# Fitting an antibody to a DUF2630 helix

A tryptophan sits among charged neighbours on a helix of our target, a DUF2630 family protein from Chloroflexota. The binder is an antibody Fv whose light chain starts out resting against that ring.

Target sequence: MVDETTRKAYREAWDRWMKQLDRVHDVLLEEQSLTPDRLKGLLNREARAKQTYDEARLKLLGIDETADRLPPGSDNPFR

Starting design: VH: EVQLVESGAEVKKPGSSVKVSCKASGDTFKKKKISWVRQAPGQGLEWMGGIKSKLGLTNYAQKFQGRVTITADESTSTAYMELSSLRSEDTAVYYCARRERSKFGPYDFGQFMGVWGQGTTVTVSS VL: QSALTQPASVSGSLGQSVTISCTGSSSDIIDGLDLSWYQQHPGKAPNLMIYDENRSSGVSNRFSGSKSGNTASLTISGLQAEDEADYYCSSYSFSVRWVFGGGTKLTVL

Folding the sequences together gives this model.
């Protein structure tokens, strides 16, 4: 079973990403205005929040983001 | 400054509906995110739902889903909250409130209610 | 998380300091979450005092907010008679939107 700390991190990452995405939707759909520099900053923060969510999701699913060493005889082109 | 002015007090019978209005003055652009919060006598604050007024996107608290309808009219800078199938426990003061942007943040990440209407007392009695 | 716990009442003497706590479950008040404090005098609408750790415009520097882990605190220093009111904390999450604490009545002695 996935521990509560990992589930909590997933919920928090999801919440943070959704809040950034909601702000992007406000700009795009509710005609909220930002200067170009502030819009670029918002899009960058949304992208980082999405990345954190993706990482938390993989951890919740038990997937290692880095390849483990392969069995003997297996190729790993990034070594 | 921006003010939210709500409609007057209402006395209603059980089973009826009430519709409270909330008119923004001073800055119609900033009224796009209106929330409704109620407070029963001697009780705390309870969020009911909200609207993004430009496209009419709404979110309702689960407790009120199916009984509450929140709408907005951009041309009059007015939001409305309608609560149907009224019961005695719906007796409360109903506030509208507007989300504010942080003056110091480029992203408006804070979700807080910076401007409040004066409240509308709704009494549900036989 | 659906509940924020506040003490029902607190009291303090004129000129002293008081702190009002707001506690979520083990996971609910997280750094970066939107948290706010509201003051409500009898018969009046709530008034925003603190959002996160910032004072709202026009709020005295006697009011300060902090948060750590699942607990937020509102501290009022130099208590004055007009500080007697109800105080509510509130948090926002995308899934449940706003949640309010039960409120704390501050009595100034």
């Amino acid at each position: 079973m996935v521990d509560e700390t990992t589930r909590k991190a997933y919920r928090e990452a999801w919440d943070r990403w959704m809040k950034q995405l909601d702000r992007v939707h406000d700009v795009l759909l509710e005609e909220q205005s930002l200067t170009p520099d502030r819009l670029k900053g918002l899009l960058n923060r949304e992208a980082r929040a999405k990345q954190t969510y993706d990482e938390a999701r993989l951890k919740l699913l038990g997937i290692d983001e880095t390849a483990d060493r392969l069995p003997p005889g297996s190729d790993n082109p990034f070594r | 400054e921006v003010q939210l002015v709500e409609s007057g007090a209402e006395v209603k019978k059980p089973g009826s509906s009430v519709k409270v209005s909330c008119k923004a003055s001073g800055d119609t652009f900033k009224k796009k995110k209106i929330s409704w919060v109620r407070q029963a006598p001697g009780q705390g604050l309870e969020w009911m739902g909200g609207i993004k007024s430009k496209l009419g996107l709404t979110n309702y608290a689960q407790k009120f889903q199916g009984r509450v309808t929140i709408t907005a009219d951009e041309s009059t800078s007015t939001a409305y909250m309608e609560l149907s199938s009224l019961r005695s426990e719906d007796t409360a003061v109903y506030y509208c409130a507007r989300r504010e942007r942080s003056k110091f943040g480029p992203y408006d990440f804070g979700q807080f209610m910076g401007v409040w209407g004066q409240g509308t007392t709704v009494t549900v009695s036989s | 998380q659906s509940a924020l716990t506040q003490p029902a009442s607190v009291s303090g003497s004129l000129g002293q300091s008081v702190t009002i706590s707001c506690t979520g479950s083990s996971s609910d008040i997280i750094d970066g979450l939107d948290l706010s404090w509201y003051q409500q005098h009898p018969g009046k609408a709530p008034n925003l005092m603190i959002y996160d750790e910032n004072r709202s415009s026009g709020v005295s520097n006697r009011f300060s907010g902090s948060k750590s882990g699942n607990t937020a605190s509102l501290t009022i220093s130099g208590l004055q008679a007009e500080d007697e009111a109800d105080y509510y904390c509130s948090s926002y999450s995308f899934s449940v939107r706003w949640v309010f604490g039960g409120g704390t009545k501050l009595t100034v002695l």

Every structure here comes from a model, and every effect on binding is computed rather than measured. Numbering runs sequentially along each chain. Each trial mutates the incumbent, the best design so far.

## Trial 1: light S to E at position 93

Problem: Light S93 grazes target D15 and K19. Would skipping glutamate here mean missing a better binder?

Solution: No, drop it; predicted binding declines. The variant has no reliable pose, so repulsion from target D15 is only a guess.

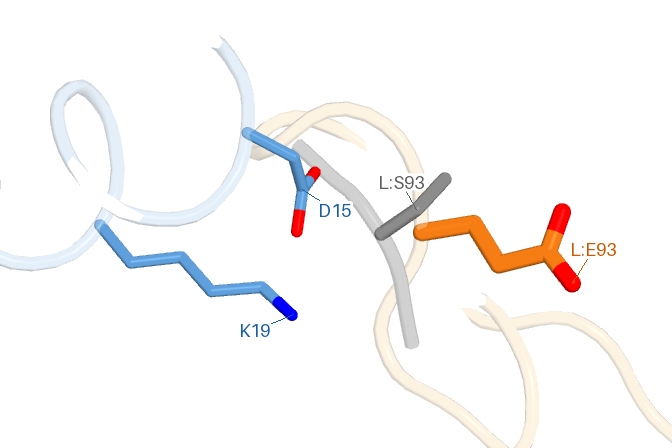
Light S to E at position 93 is overlaid on the earlier pose near target D15 and K19, with the old side chain gray, the new orange and target residues blue. In every panel, a dashed line is a polar contact in that particular model; the text follows the consensus of the predictions, so the two can differ.

## Trial 2: heavy K to Y at position 103, light F to Y at position 94

Problem: Heavy K103 has no lasting contact. Light F94 lies against target W14, M18 and D22 and makes a backbone hydrogen bond to D15. Would two tyrosines leave binding unaffected?

Solution: No, predicted binding rises, and both carry forward. The pose shifts: heavy Y103 meets target V27, Q32 and L34, heavy R99 pairs with target D26, and light Y94 loses only target D22. Covering that partly greasy patch may help, though neither mutation is tested alone.

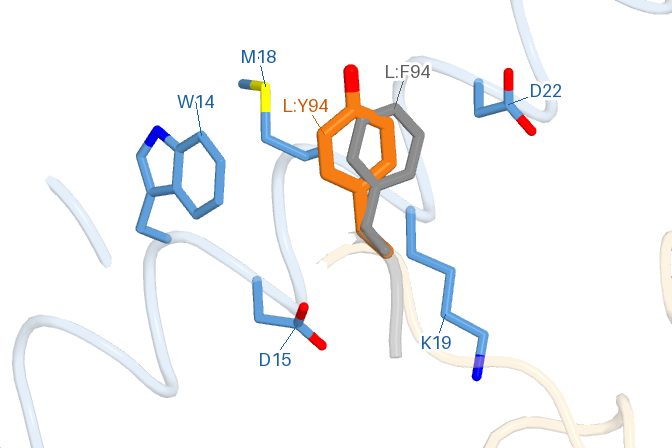
Light F to Y at position 94 appears with target W14, D15, M18 and D22.

## Trial 3: light S to Y at position 95

Problem: The backbone of light S95 hydrogen-bonds to target D15. With tyrosine, is binding tightened or loosened?

Solution: Greatly loosened, by the look of the prediction. No dependable pose emerges; perhaps the ring lacks room as this loop currently sits.

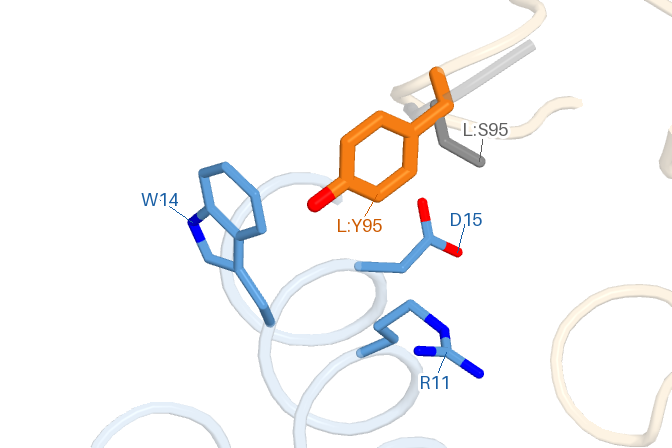
Light S to Y at position 95 appears with target R11, W14 and D15.

## Trial 4: light D to Y at position 34

Problem: Light D34 forms salt bridges with target K19 and R23. In which direction does tyrosine push binding?

Solution: Steeply downward, the model predicts. The pose is uncertain, but a neutral ring presumably cannot replace an acid between two positive charges.

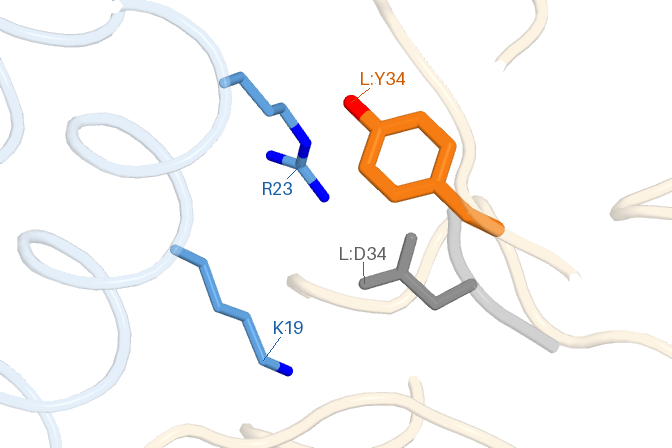
Light D to Y at position 34 appears with target K19 and R23.

## Trial 5: heavy K to V at position 52 and Y to L at position 103, light D to E at position 34

Problem: Heavy K52 pairs with target D26, heavy Y103 covers target V27, Q32 and L34, and light D34 bridges target K19 and R23. Is replacing all three an improvement?

Solution: No, it's a large predicted step backward, without a trustworthy pose. Valine removes a charge, leucine removes a ring and glutamate lengthens an acid; any could be responsible.

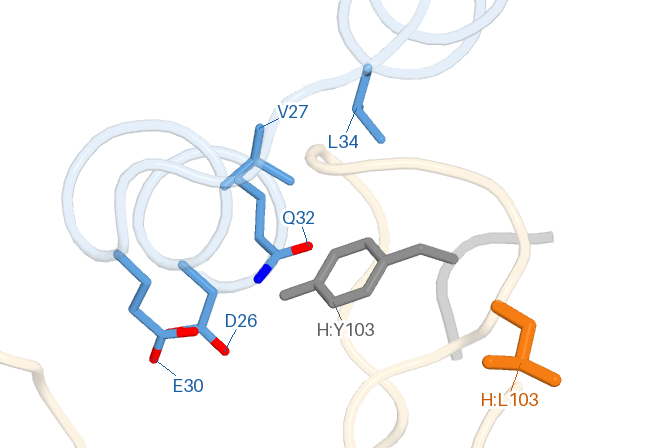
Heavy Y to L at position 103 is overlaid on the earlier pose near target V27, Q32 and L34.

## Trial 6: heavy Y to S at position 107

Problem: Heavy Y107 has no persistent target contact in the incumbent. I'm tempted to skip this serine. Would I miss a better binder?

Solution: Yes, keep it; predicted binding improves, making this the incumbent. Serine also finds no steady partner, but heavy F104 reaches target L34 and heavy D108 pairs with target R45. The benefit seems indirect, perhaps from the loop settling differently.

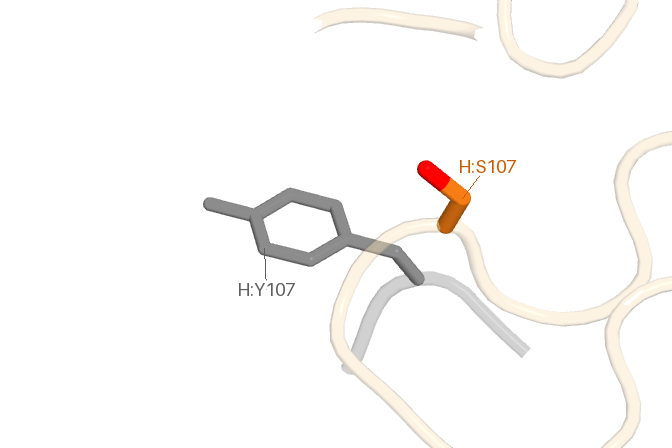
Heavy Y to S at position 107 has no target residue close enough to draw.

## Trial 7: heavy K to W at position 54 and F to V at position 109, light S to Y at position 95

Problem: Heavy K54 pairs with target E31, heavy F109 nestles among target R23, L34, R38 and L42, and light S95 bonds to target D15. Is binding indifferent to these replacements?

Solution: No, predicted binding drops sharply. Light Y95 adds contact with target W14, but heavy W54 only brushes target L29, and heavy V109 scarcely reaches target R23 and L42. Losing both a salt bridge and aromatic packing probably hurts.

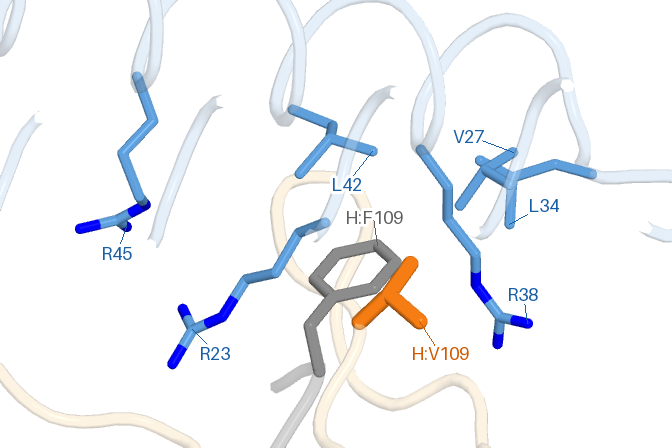
Heavy F to V at position 109 appears with target R23, L34, R38 and L42.

## Trial 8: heavy F to E at position 109

Problem: Heavy F109 rests against target R23, L34, R38 and L42. Does glutamate tighten or loosen binding?

Solution: It loosens in the model. Glutamate merely skims target R23, the pose moves, and heavy R99 loses target D26. Despite the arginines, this spot apparently prefers a broad nonpolar surface to an opposite charge.

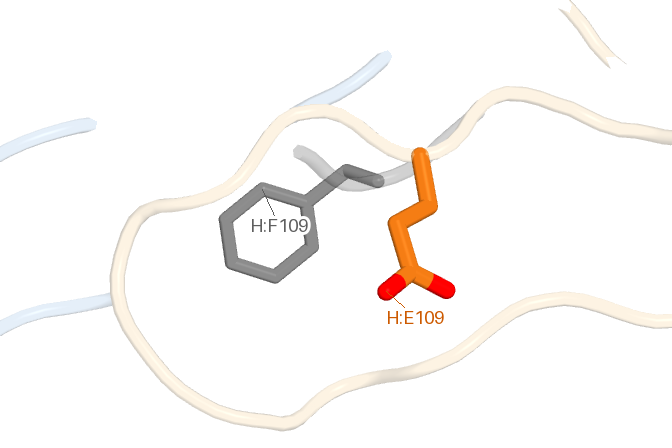
Heavy F to E at position 109 appears with the old binder overlaid on the new pose and no target residue within drawing range.

## Trial 9: heavy R to W at position 101, light Y to R at position 94

Problem: Heavy R101 bridges target D22 and D26, close to the like-charged R23. Light Y94 contacts target W14, D15 and M18. Which way do these mutations push binding?

Solution: Far downward, by prediction. With no credible pose, lost salt bridges and a charge on a greasy patch both remain suspects.

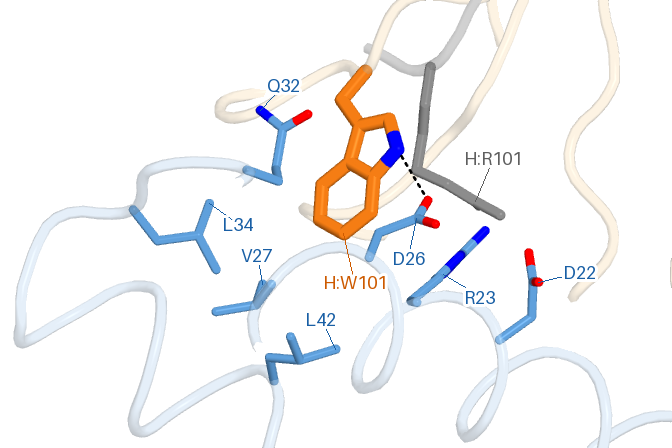
Heavy R to W at position 101 appears with target D22, R23 and D26.

## Trial 10: heavy K to R at position 52, light Y to E at position 92

Problem: Heavy K52 pairs with target D22 and D26, while light Y92 holds target K19. Does this variant improve on the incumbent?

Solution: No, it's a major predicted setback. Heavy R52 adds a bridge to target E30, but light E92, still holding target K19, sits near the acidic target D22. Repulsion may explain why light Y94 also lets go of target W14 and D15.

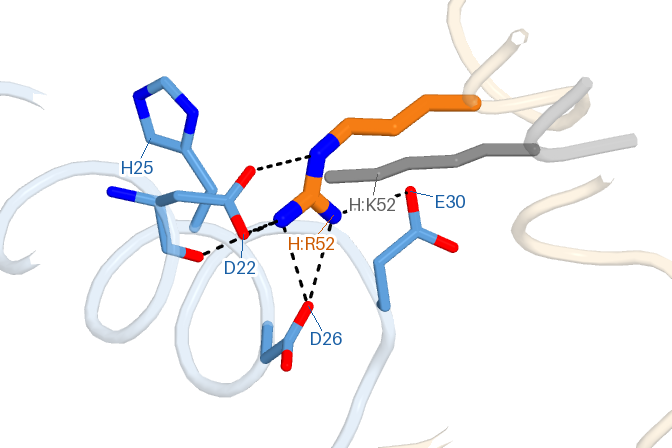
Heavy K to R at position 52 appears with target D22, D26 and E30.

## Trial 11: light S to Y at position 95

Problem: Light S95 retains its backbone bond to target D15. If I skip tyrosine on this newer incumbent, do I miss a better binder?

Solution: No, drop it; computed binding falls steeply. The ring hardly meets target W14 and D15, and in a shifted pose heavy Y103 loses target V27 and R38. Fitting it here seems to disturb distant contacts.

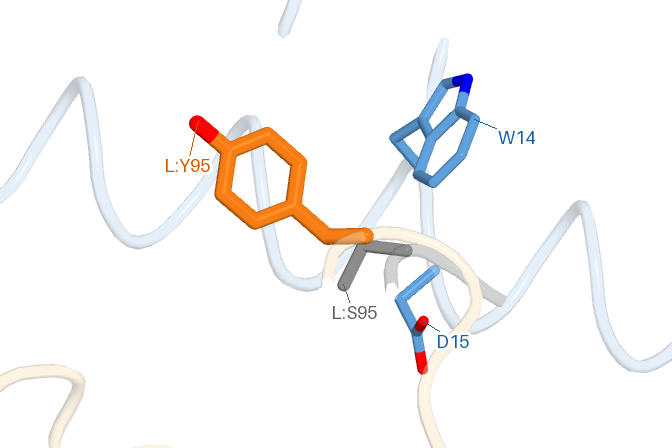
Light S to Y at position 95 appears with target W14 and D15.

## Trial 12: heavy Y to F at position 103

Problem: Heavy Y103 covers target V27, Q32 and L34, with a backbone bond to R38. Is it true that removing its hydroxyl leaves binding unaffected?

Solution: No, predicted binding drops. Phenylalanine keeps most contacts but trades target L34 for D26. The hydroxyl may help orient the ring, though the contacts don't settle this.

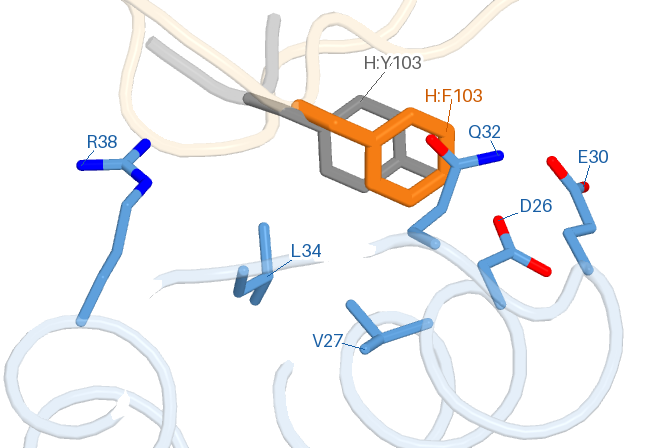
Heavy Y to F at position 103 appears with target D26, V27, Q32 and L34.

## Trial 13: heavy L to K at position 55, light Y to M at position 94

Problem: Heavy L55 leans on target L29 and E30, and light Y94 contacts target W14, D15 and M18. With both replaced, is binding tightened or loosened?

Solution: Seemingly neither, in the model, so the incumbent stays. Heavy K55 disengages, while light M94 spreads over target W14, D15, M18 and K19. The effects may cancel, or both may be small.

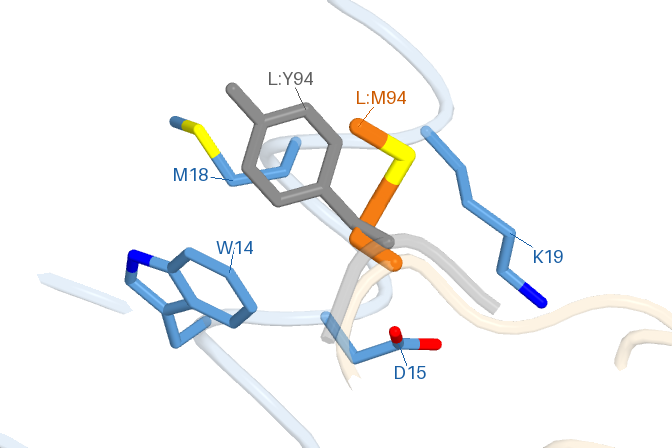
Light Y to M at position 94 appears with target W14, D15, M18 and K19.

## Trial 14: heavy K to H at position 33, light Y to R at position 94

Problem: Heavy K33 forms a salt bridge with target E30. Light Y94 covers target W14 and M18 and bonds to D15. Where do these mutations push binding?

Solution: Downward, as computed. Heavy H33 holds target E30 through a hydrogen bond instead, and light R94 keeps the packing but loses target D15. Either weakened link could matter.

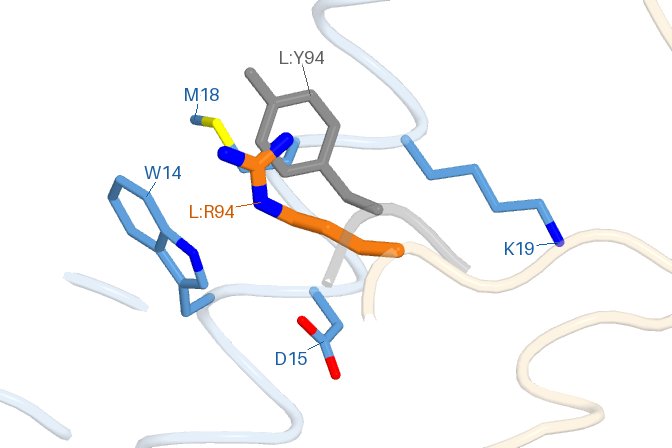
Light Y to R at position 94 appears with target W14, D15 and M18.

## Trial 15: heavy F to S at position 29, light S to L at position 93

Problem: Heavy F29 has no stable target partner, and light S93 only brushes target D15 and K19. Is this variant an improvement?

Solution: Yes, a predicted improvement, and both mutations stay. Heavy S29 remains unengaged, while the light L93 backbone bonds to target K19. Light S26 gains target E12 and light I30 gains target D15 and R16, although light Y94 leaves target W14. A reseated light chain may explain the gain.

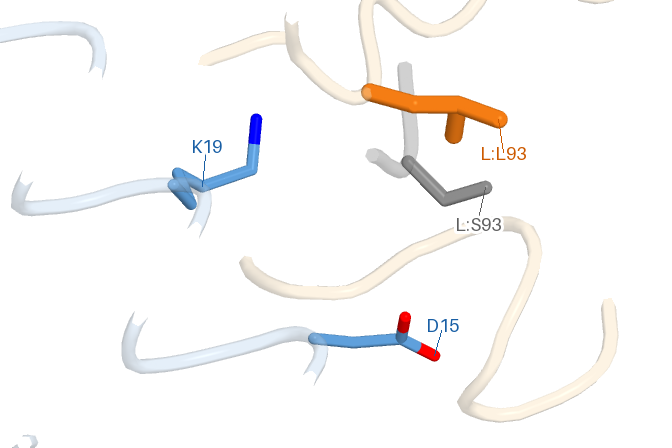
Light S to L at position 93 appears with target D15 and K19.

## Trial 16: heavy K to N at position 31 and R to S at position 101, light S to Y at position 95

Problem: Heavy K31 touches target E30, and heavy R101 bridges target D22 and D26 beside R23. The light S95 backbone now bonds to target D22. Would dropping this trio mean missing a better binder?

Solution: Yes, keep all three; predicted binding improves. Heavy N31 grazes target E30, heavy S101 hydrogen-bonds to target Q32, and light Y95 lies against target M18, D22 and H25, hydrogen-bonding to the latter two. The ring plausibly fits because its surroundings have changed. Removing a positive charge beside target R23 may also help, so no mutation earns sole credit.

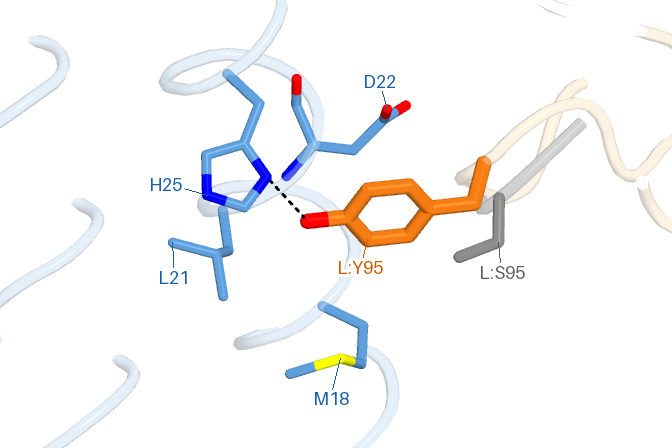
Light S to Y at position 95 appears with target M18, L21, D22 and H25.

## Trial 17: heavy K to H at position 30, light D to Y at position 31

Problem: Heavy K30 skims target E31, and light D31 forms a salt bridge with target R16. Would these mutations leave binding unchanged?

Solution: No, modelled binding drops. Heavy H30 still skims target E31, but light Y31 finds no lasting partner. The broken bridge is the likelier cause, even though light D28 picks up target R16.

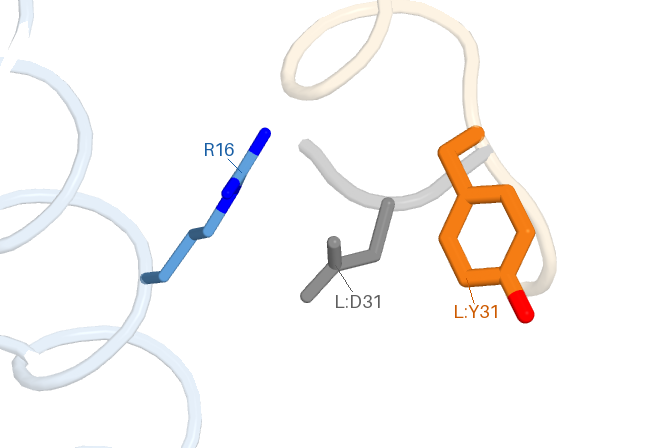
Light D to Y at position 31 appears with target R16.

## Trial 18: light D to W at position 31 and L to D at position 93

Problem: Light D31 pairs with target R16, and the light L93 backbone bonds to target K19. Do these replacements tighten or loosen binding?

Solution: They loosen it greatly, the model suggests. No convincing pose shows why, but both echo earlier setbacks: removing the acid at light 31 and adding one at light 93.

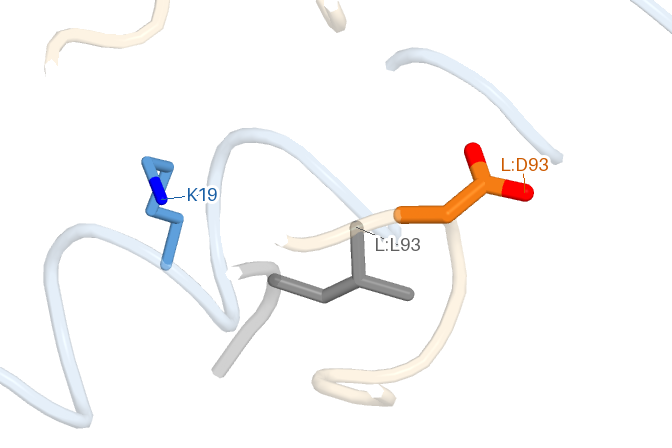
Light L to D at position 93 is overlaid on the earlier pose near target K19.

## What this target wants

The best design comes from trial 16 and is predicted to bind far better than the start, with a confidently modelled interface. It carries heavy S29, N31, S101, Y103 and S107, plus light L93, Y94 and Y95.

Final design: VH: EVQLVESGAEVKKPGSSVKVSCKASGDTSKNKKISWVRQAPGQGLEWMGGIKSKLGLTNYAQKFQGRVTITADESTSTAYMELSSLRSEDTAVYYCARRESSYFGPSDFGQFMGVWGQGTTVTVSS VL: QSALTQPASVSGSLGQSVTISCTGSSSDIIDGLDLSWYQQHPGKAPNLMIYDENRSSGVSNRFSGSKSGNTASLTISGLQAEDEADYYCSSYLYYVRWVFGGGTKLTVL

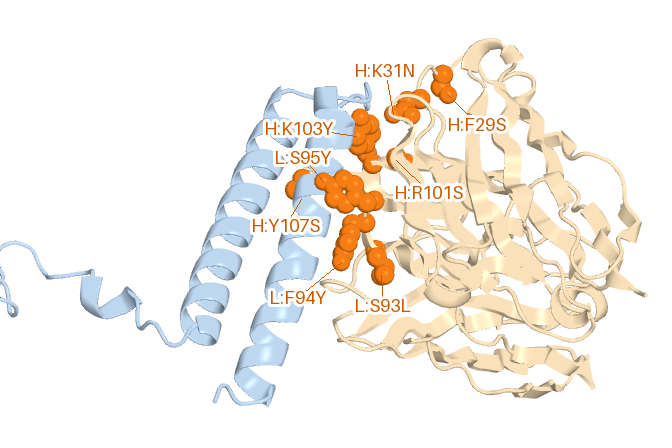
The whole complex shows the target in pale blue, the binder in pale orange and the mutated side chains as orange spheres.

The predictions favor matched charges. Positive heavy K52 and R99 face target D22 and D26, and heavy K54 faces target E31. Among the acids, light D31 meets target R16, light D34 meets target K19 and R23, and heavy D108 meets target R23 and R45.

They also favor rings at heavy Y103 and F109, around target L34, and a small residue at heavy 107. A bulky, uncharged side chain at light 94 suits target M18. Tyrosine at light 95 appears in an improved design only when it reaches target M18, D22 and H25.

The predictions argue against replacing light D31 or D34 with rings, putting acids at light 93 or heavy 109, and removing the hydroxyl of heavy Y103. Glutamate at light 92 and arginine at light 94 also look risky, though both are tested only alongside other mutations.